# Designing a nanobody against a bacterial DUF1858 domain-containing protein

Target sequence: MKVLDLKKSLKEIVEEHPEVLDIMKELGFNEIVKPGMINTVGRVMTIPKGALMRGIDLDKIKETFKSKGFEIKD

Starting nanobody, numbered sequentially along the chain: QVQLQESGGGLVQAGGSLRLSCAASERTISNLDVGWFRQGPGKEREFAAAIIGSGGFTYYADSVKGRFTISRDNDKNTVYLQMNSLKPDDTAVYYCAALREYYDSSSGRHKIRKYWGQGTQVTVSS

In silico complex, binder last:
Amino acid sequence: MKVLDLKKSLKEIVEEHPEVLDIMKELGFNEIVKPGMINTVGRVMTIPKGALMRGIDLDKIKETFKSKGFEIKD
Amino acid sequence: QVQLQESGGGLVQAGGSLRLSCAASERTISNLDVGWFRQGPGKEREFAAAIIGSGGFTYYADSVKGRFTISRDNDKNTVYLQMNSLKPDDTAVYYCAALREYYDSSSGRHKIRKYWGQGTQVTVSS
Repeated sequence: MKVLDLKKSLKEIVEEHPEVLDIMKELGFNEIVKPGMINTVGRVMTIPKGALMRGIDLDKIKETFKSKGFEIKD
Repeated sequence: QVQLQESGGGLVQAGGSLRLSCAASERTISNLDVGWFRQGPGKEREFAAAIIGSGGFTYYADSVKGRFTISRDNDKNTVYLQMNSLKPDDTAVYYCAALREYYDSSSGRHKIRKYWGQGTQVTVSS
């Protein structure tokens, strides 16, 4: 069972589930997913914050992760 | 609740510089994640730069990296976008936006709200 905890930082999520990087790229997060950015901004960025800052629909993000076998923890 | 006001736009020749300011109505900009966005003629609004968290982590769109610098002055409650080596393609209305986390006591959860400024025009002539 893979759990996506939306309260965790992007760095924590990627460390737990490395495949999240590719899913985030697919969803349109092209800058934050770069290695240098994950280790800096990714320490304080969360998926809901990134979605809102970039104007990406959080519900679509959740649907995509569910389709990849994640359970969403809000 | 958070009001943002951009300033510093104008007309500049290619290769020139401008500094945009985004002033907050509250003395809390140091607690906000702040981003700059731009909308060129006939284009959709796109992300340019952001400063995130109290530690001031920055990140940039590839199109402006190396030329634009976002910074924050907590004493003035203002975020700046220093734009150098400007190109005609940088012509756009520039907007700042801020994210504020707040605790919703009725739900017991933290929520996030986005606030937009009204925009400032930047025009880069050849």

All structures and binding outcomes here are computed predictions, not measurements.

## CDR3 and the target helix around Leu52

The binder's Leu99 rests against target Lys49, Leu52 and Met53, while its Arg113 only grazes Leu52. Is swapping Leu99 to Ser and Arg113 to Lys a help, a hindrance, or neither?

A large hindrance to predicted binding. The variant has no reliable placement on the target. Losing leucine's nonpolar contacts may be responsible, but this trial cannot separate the swaps.

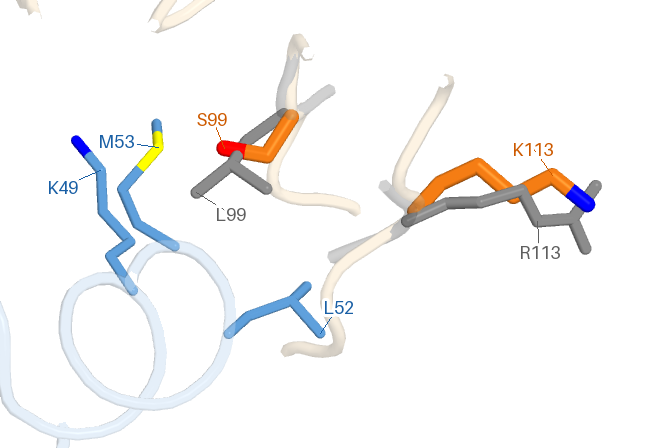
Leu99 to Ser with Arg113 to Lys, laid onto the earlier pose, with old side chains gray, new ones orange and target Lys49, Leu52 and Met53 blue. These views use one predicted model apiece and draw its polar contacts as dashes; a bond that most other predictions lack is treated as absent in the text.

Does Leu99 to Val, beside the same target residues, reduce the binder's affinity?

Yes, predicted affinity falls far below that of the starting design, and the binding pose is uncertain. Valine is nonpolar but shorter, and may reach the helix poorly in this design.

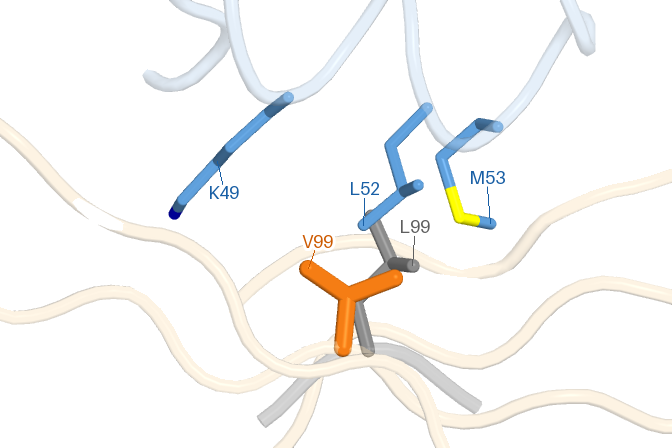
Leu99 to Val beside target Lys49, Leu52 and Met53.

Given that Leu99 touches the target's positively charged Lys49, should a Leu99 to Glu variant bind worse than the best design so far?

Yes, it is predicted to bind far worse. No dependable pose emerges to support a salt bridge. Burying a charge beside target Leu52 and Met53 is probably costly.

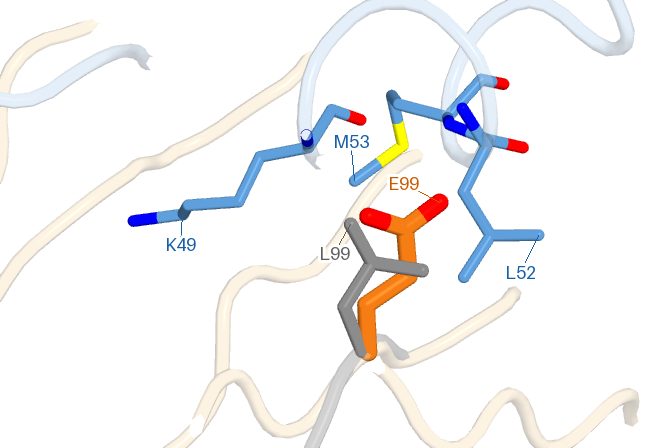
Leu99 to Glu, laid onto the earlier pose, with target Lys49, Leu52 and Met53.

The binder's Ile112 lies against target Pro48, Lys49 and Leu52. What would you expect from Ile112 to Leu?

Expect roughly unchanged binding. Leucine keeps the contacts with Pro48 and Lys49 and loses Leu52, so a similarly sized nonpolar group seems to suffice here. The swap is not kept.

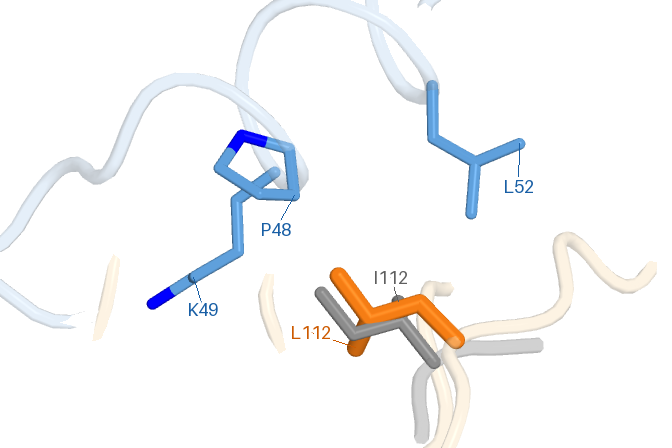
Ile112 to Leu beside target Pro48, Lys49 and Leu52.

Back at the binder's contact with target Lys49, Leu52 and Met53, what happens if we go with Leu99 to Asn?

Predicted binding gets much weaker, with no settled pose. Asparagine resembles leucine in outline, but its polar amide probably suits this greasy patch poorly.

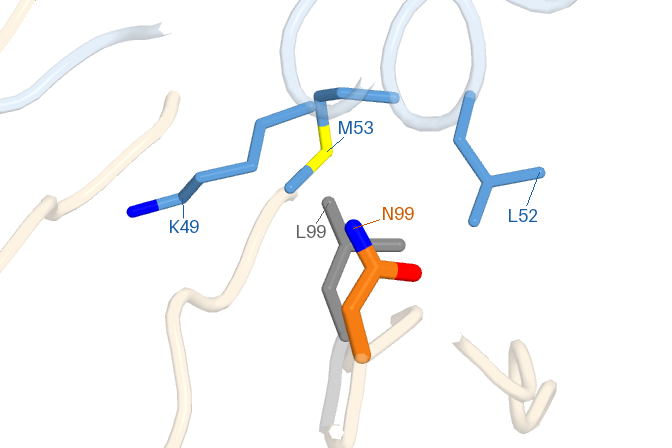
Leu99 to Asn, laid onto the earlier pose, with target Lys49, Leu52 and Met53.

Suppose Leu99 to Phe brings an aromatic ring to that patch. What happens to binding?

It decreases sharply in the prediction, and the new contacts cannot be assigned. Nonpolar character alone seems insufficient, perhaps because the rigid ring fits badly.

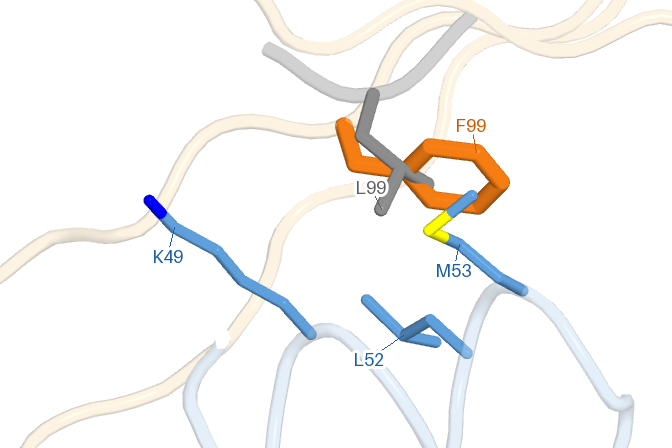
Leu99 to Phe beside target Lys49, Leu52 and Met53.

## The loops facing target Lys49 and Val41

In CDR1, the binder's Asp33 forms a salt bridge with target Lys49. What is your verdict on Asp33 to Asn: help, hindrance, or neither?

A major hindrance, by prediction, leaving no trustworthy pose. The swap preserves size but removes charge, suggesting that a polar group here depends on the salt bridge to earn its place.

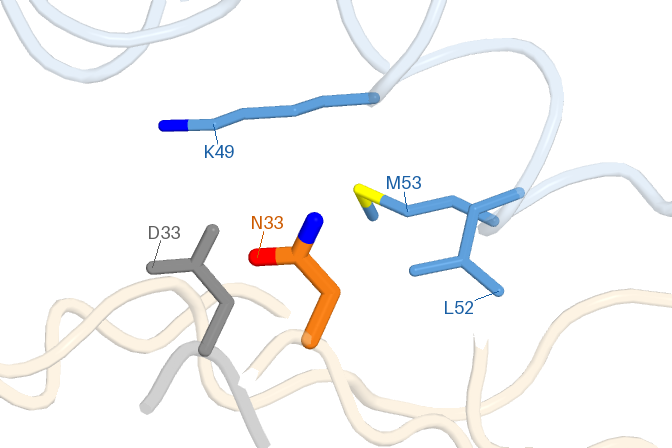
Asp33 to Asn near target Lys49, Leu52 and Met53.

In CDR2, the binder's Phe57 touches target Thr40, Val41 and Val44, and its Tyr59 touches target Met37, Val41 and Met45. Do Phe57 to Val and Tyr59 to His together reduce affinity?

Yes, they greatly reduce computed affinity, and the binder cannot be placed with confidence. The smaller side chains probably cover less nonpolar surface, though neither swap can be blamed individually.

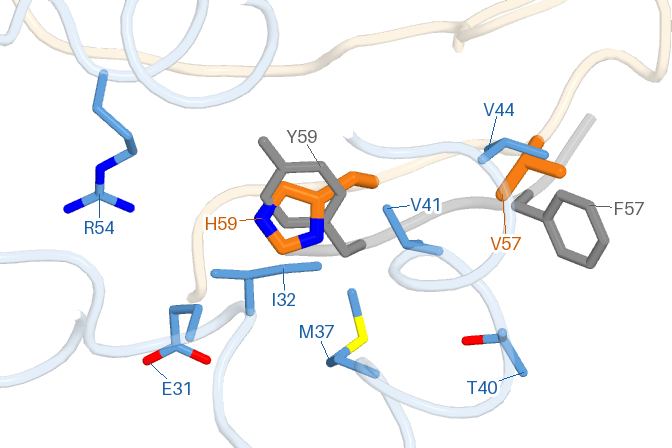
Phe57 to Val and Tyr59 to His, with target residues including Met37, Thr40, Val41 and Val44.

The binder's Leu99 still meets target Lys49, Leu52 and Met53. Should Leu99 to Tyr bind worse than the best design so far?

Yes, it is predicted to be worse, though the drop is smaller than with phenylalanine. The ring may again fit awkwardly, but without a reliable pose the difference goes unexplained.

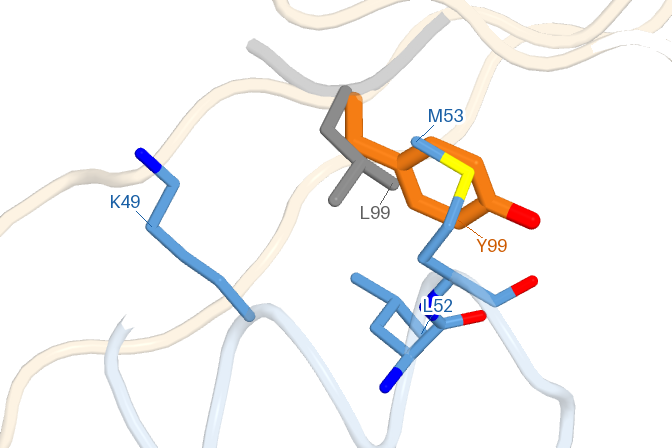
Leu99 to Tyr, laid onto the earlier pose, with target Lys49, Leu52 and Met53.

What would you expect if Leu99 to Met offered those target residues a flexible nonpolar chain?

Expect much weaker binding. No convincing pose is found, which suggests that this design depends on leucine's branched shape as well as its greasiness.

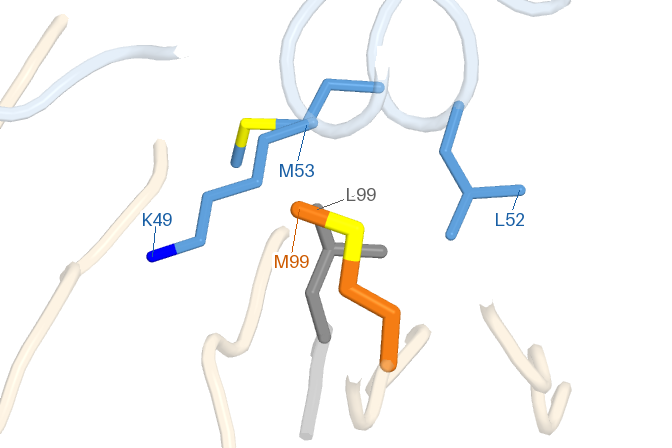
Leu99 to Met beside target Lys49, Leu52 and Met53.

What happens with Asp33 to Gly, which removes the binder side chain paired with target Lys49?

Modelled binding weakens greatly, and the pose is unresolved. Glycine offers nothing in place of the salt bridge and may also loosen the loop.

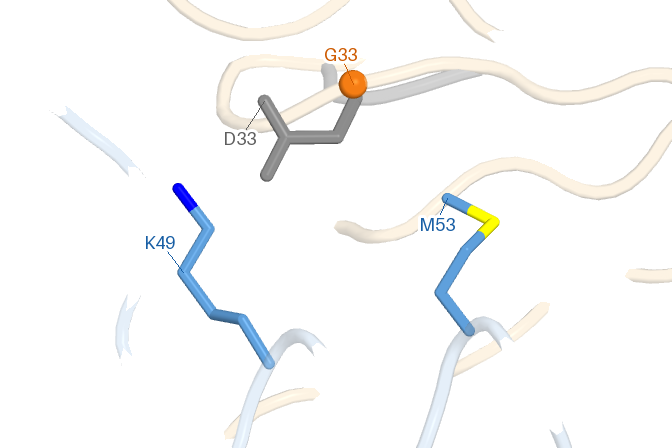
Asp33 to Gly, laid onto the earlier pose, with target Lys49 and Met53.

## The CDR2 turn and the CDR3 patch

The binder's Gly55 makes no steady contact with the target. If we introduce Gly55 to Glu, what happens to binding?

Predicted binding increases, and this becomes the best design so far. Glu55 forms a salt bridge with target Arg43, the likely source of the gain. The binder's Phe57 now also touches Arg43, while its Tyr59 loses target Met37.

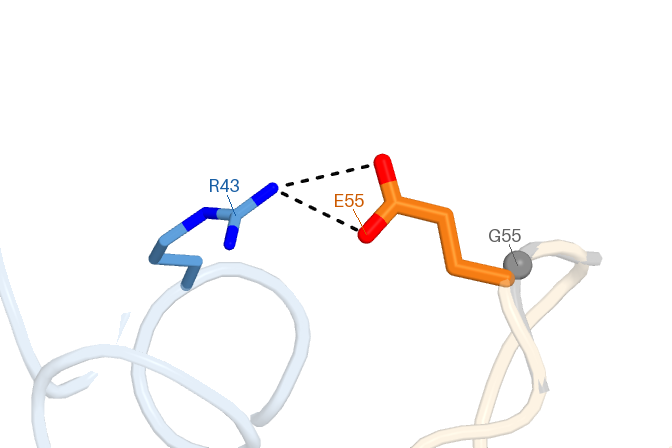
Gly55 to Glu beside target Arg43.

With Glu55 in place, the next trial combines Leu99 to Val and Ile112 to Leu, whose old side chains together cover target Pro48, Lys49, Leu52 and Met53. Is the pair a help, a hindrance, or neither?

A large help to predicted binding, and both swaps are carried forward. Val99 meets target Leu52 and Met53, while Leu112 meets target Pro48 and Lys49. Elsewhere, the binder's Ile52 gains target Val41 and its Tyr59 regains target Met37.

On the starting design, Val99 alone was far worse and Leu112 alone was neutral. Their shapes may complement each other, or Glu55 may change how the binder sits. These trials cannot tell which.

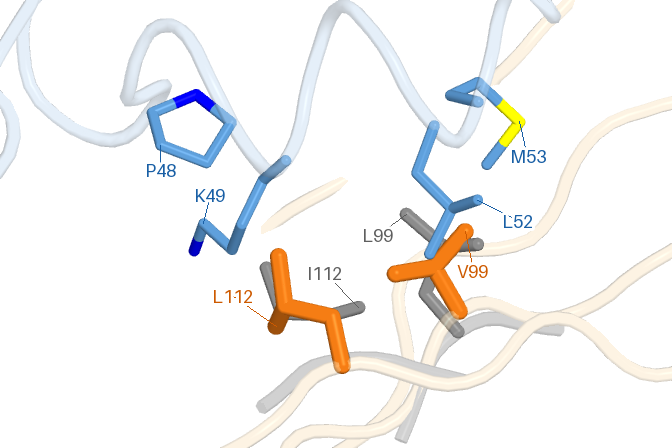
Leu99 to Val and Ile112 to Leu beside target Pro48, Lys49, Leu52 and Met53.

The binder's Leu112 now rests on target Pro48 and Lys49. Does Leu112 to Val reduce affinity?

Yes, by a wide predicted margin, although valine keeps those contacts and adds target Leu52. The binder's Lys114 loses its hydrogen bond to the backbone of target Met53, and its Tyr59 loses target Met45. Binder Asp62 and Lys65 also approach like charges, target Glu31 and Lys34 respectively. The shorter side chain may shift the whole binder unfavorably.

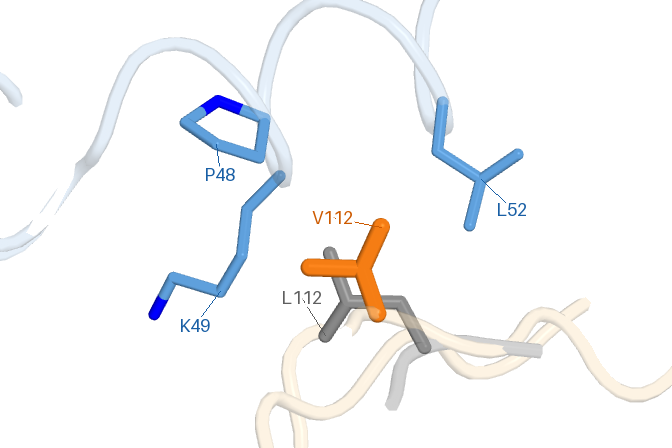
Leu112 to Val beside target Pro48, Lys49 and Leu52.

## The surface around target Met45

The binder's Ile52 nestles against target Val41, Val44 and Met45. Should Ile52 to Phe bind worse than the best design so far?

Yes, far worse in the prediction. The ring keeps Val41 and Met45 but loses Val44. Binder Tyr59 loses Val41 and Met45, and binder Asp62 nears the like charge of target Glu31. The added bulk probably crowds Tyr59 off its patch.

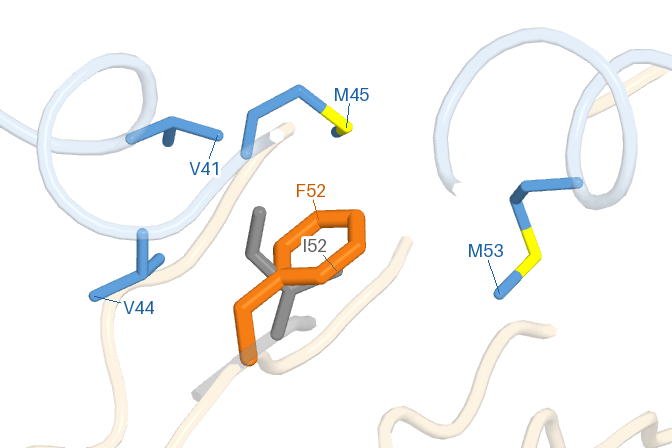
Ile52 to Phe among target Val41, Val44, Met45 and Met53.

The binder's Tyr59 spans target Ile32, Met37, Val41 and Met45. What would you expect from Tyr59 to Ala?

Expect far weaker binding, with no well-defined pose. A methyl group presumably cannot cover the nonpolar surface that the ring does.

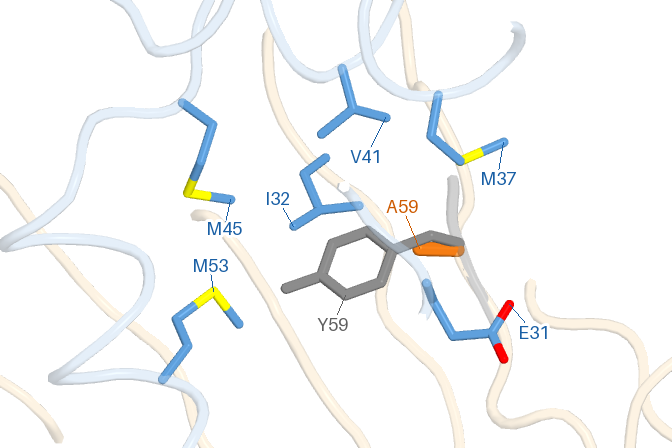
Tyr59 to Ala, with target residues including Ile32, Met37, Val41 and Met45.

What happens if Tyr59 to Arg puts a long, charged side chain on that same surface?

Computed binding gets much weaker, and the placement is again doubtful. Arginine has the reach, but is probably a poor substitute for an aromatic face against these nonpolar residues.

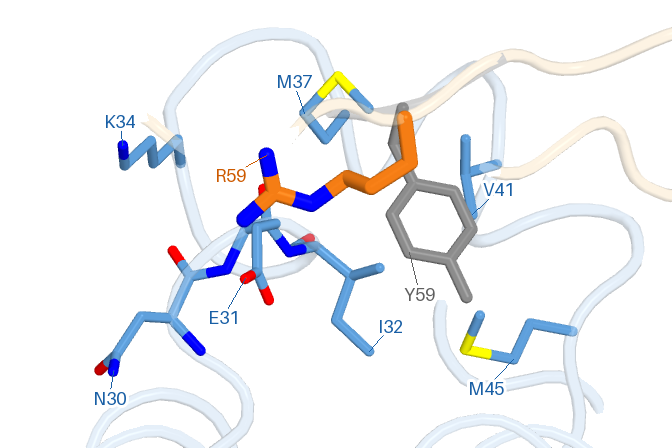
Tyr59 to Arg, laid onto the earlier pose, with target residues including Glu31, Ile32, Met37, Val41 and Met45.

The binder's Asp33 still forms its salt bridge with target Lys49. If we introduce Asp33 to Leu, what happens to binding?

Predicted binding increases, and the swap is kept. Leu33 lies against target Met45, Lys49 and Met53, while binder Ile52 loses target Val41. Nonpolar packing seems to more than repay the lost salt bridge. Asparagine and glycine offer little such packing, though they were tried on the starting design.

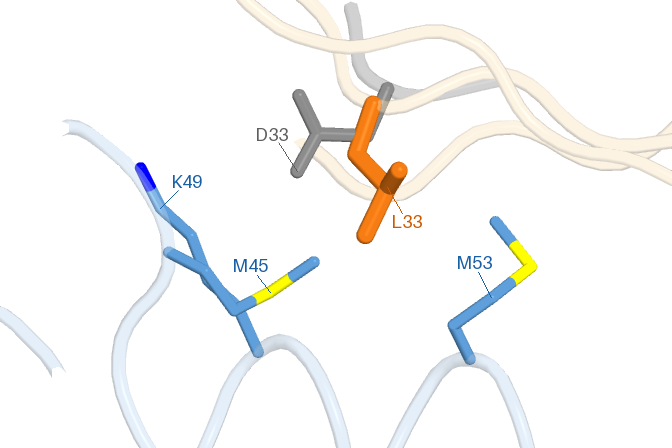
Asp33 to Leu beside target Met45, Lys49 and Met53.

## The whole interface

The best design overall carries Asp33 to Leu, Gly55 to Glu, Leu99 to Val and Ile112 to Leu. It is predicted to bind far better than the start, with a confidently modelled interface.

Final sequence: QVQLQESGGGLVQAGGSLRLSCAASERTISNLLVGWFRQGPGKEREFAAAIIGSEGFTYYADSVKGRFTISRDNDKNTVYLQMNSLKPDDTAVYYCAAVREYYDSSSGRHKLRKYWGQGTQVTVSS

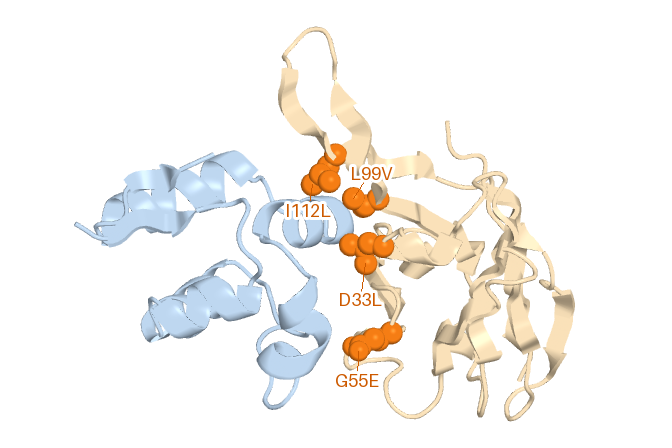
The final complex, with the target pale blue, the binder pale orange and side chains that differ from the start as orange spheres.

The predictions favor a closely fitted nonpolar core. Binder Leu33, Val99 and Leu112 together cover target Met45, Pro48, Lys49, Leu52 and Met53, although Val99 has proved favorable only alongside Leu112 and Glu55. In CDR2, they favor isoleucine at 52 against target Val44 and Met45, tyrosine at 59 against target Ile32, Val41 and Met45, and glutamate at 55 opposite target Arg43. The binder's Phe57 is probably worth keeping, though it was never swapped alone.

Other contacts remain untested. Binder Phe37 and Phe47 touch target Met53 and Arg54 respectively, binder Asp62 pairs with target Lys34, and binder Arg109 and Lys114 hydrogen-bond to the target's backbone.

The predictions disfavor polar, charged, aromatic or methionine side chains at binder position 99, valine at 112, a bulky ring at 52, and loss of the tyrosine at 59. At 33, they favor giving up the salt bridge only when nonpolar packing takes its place.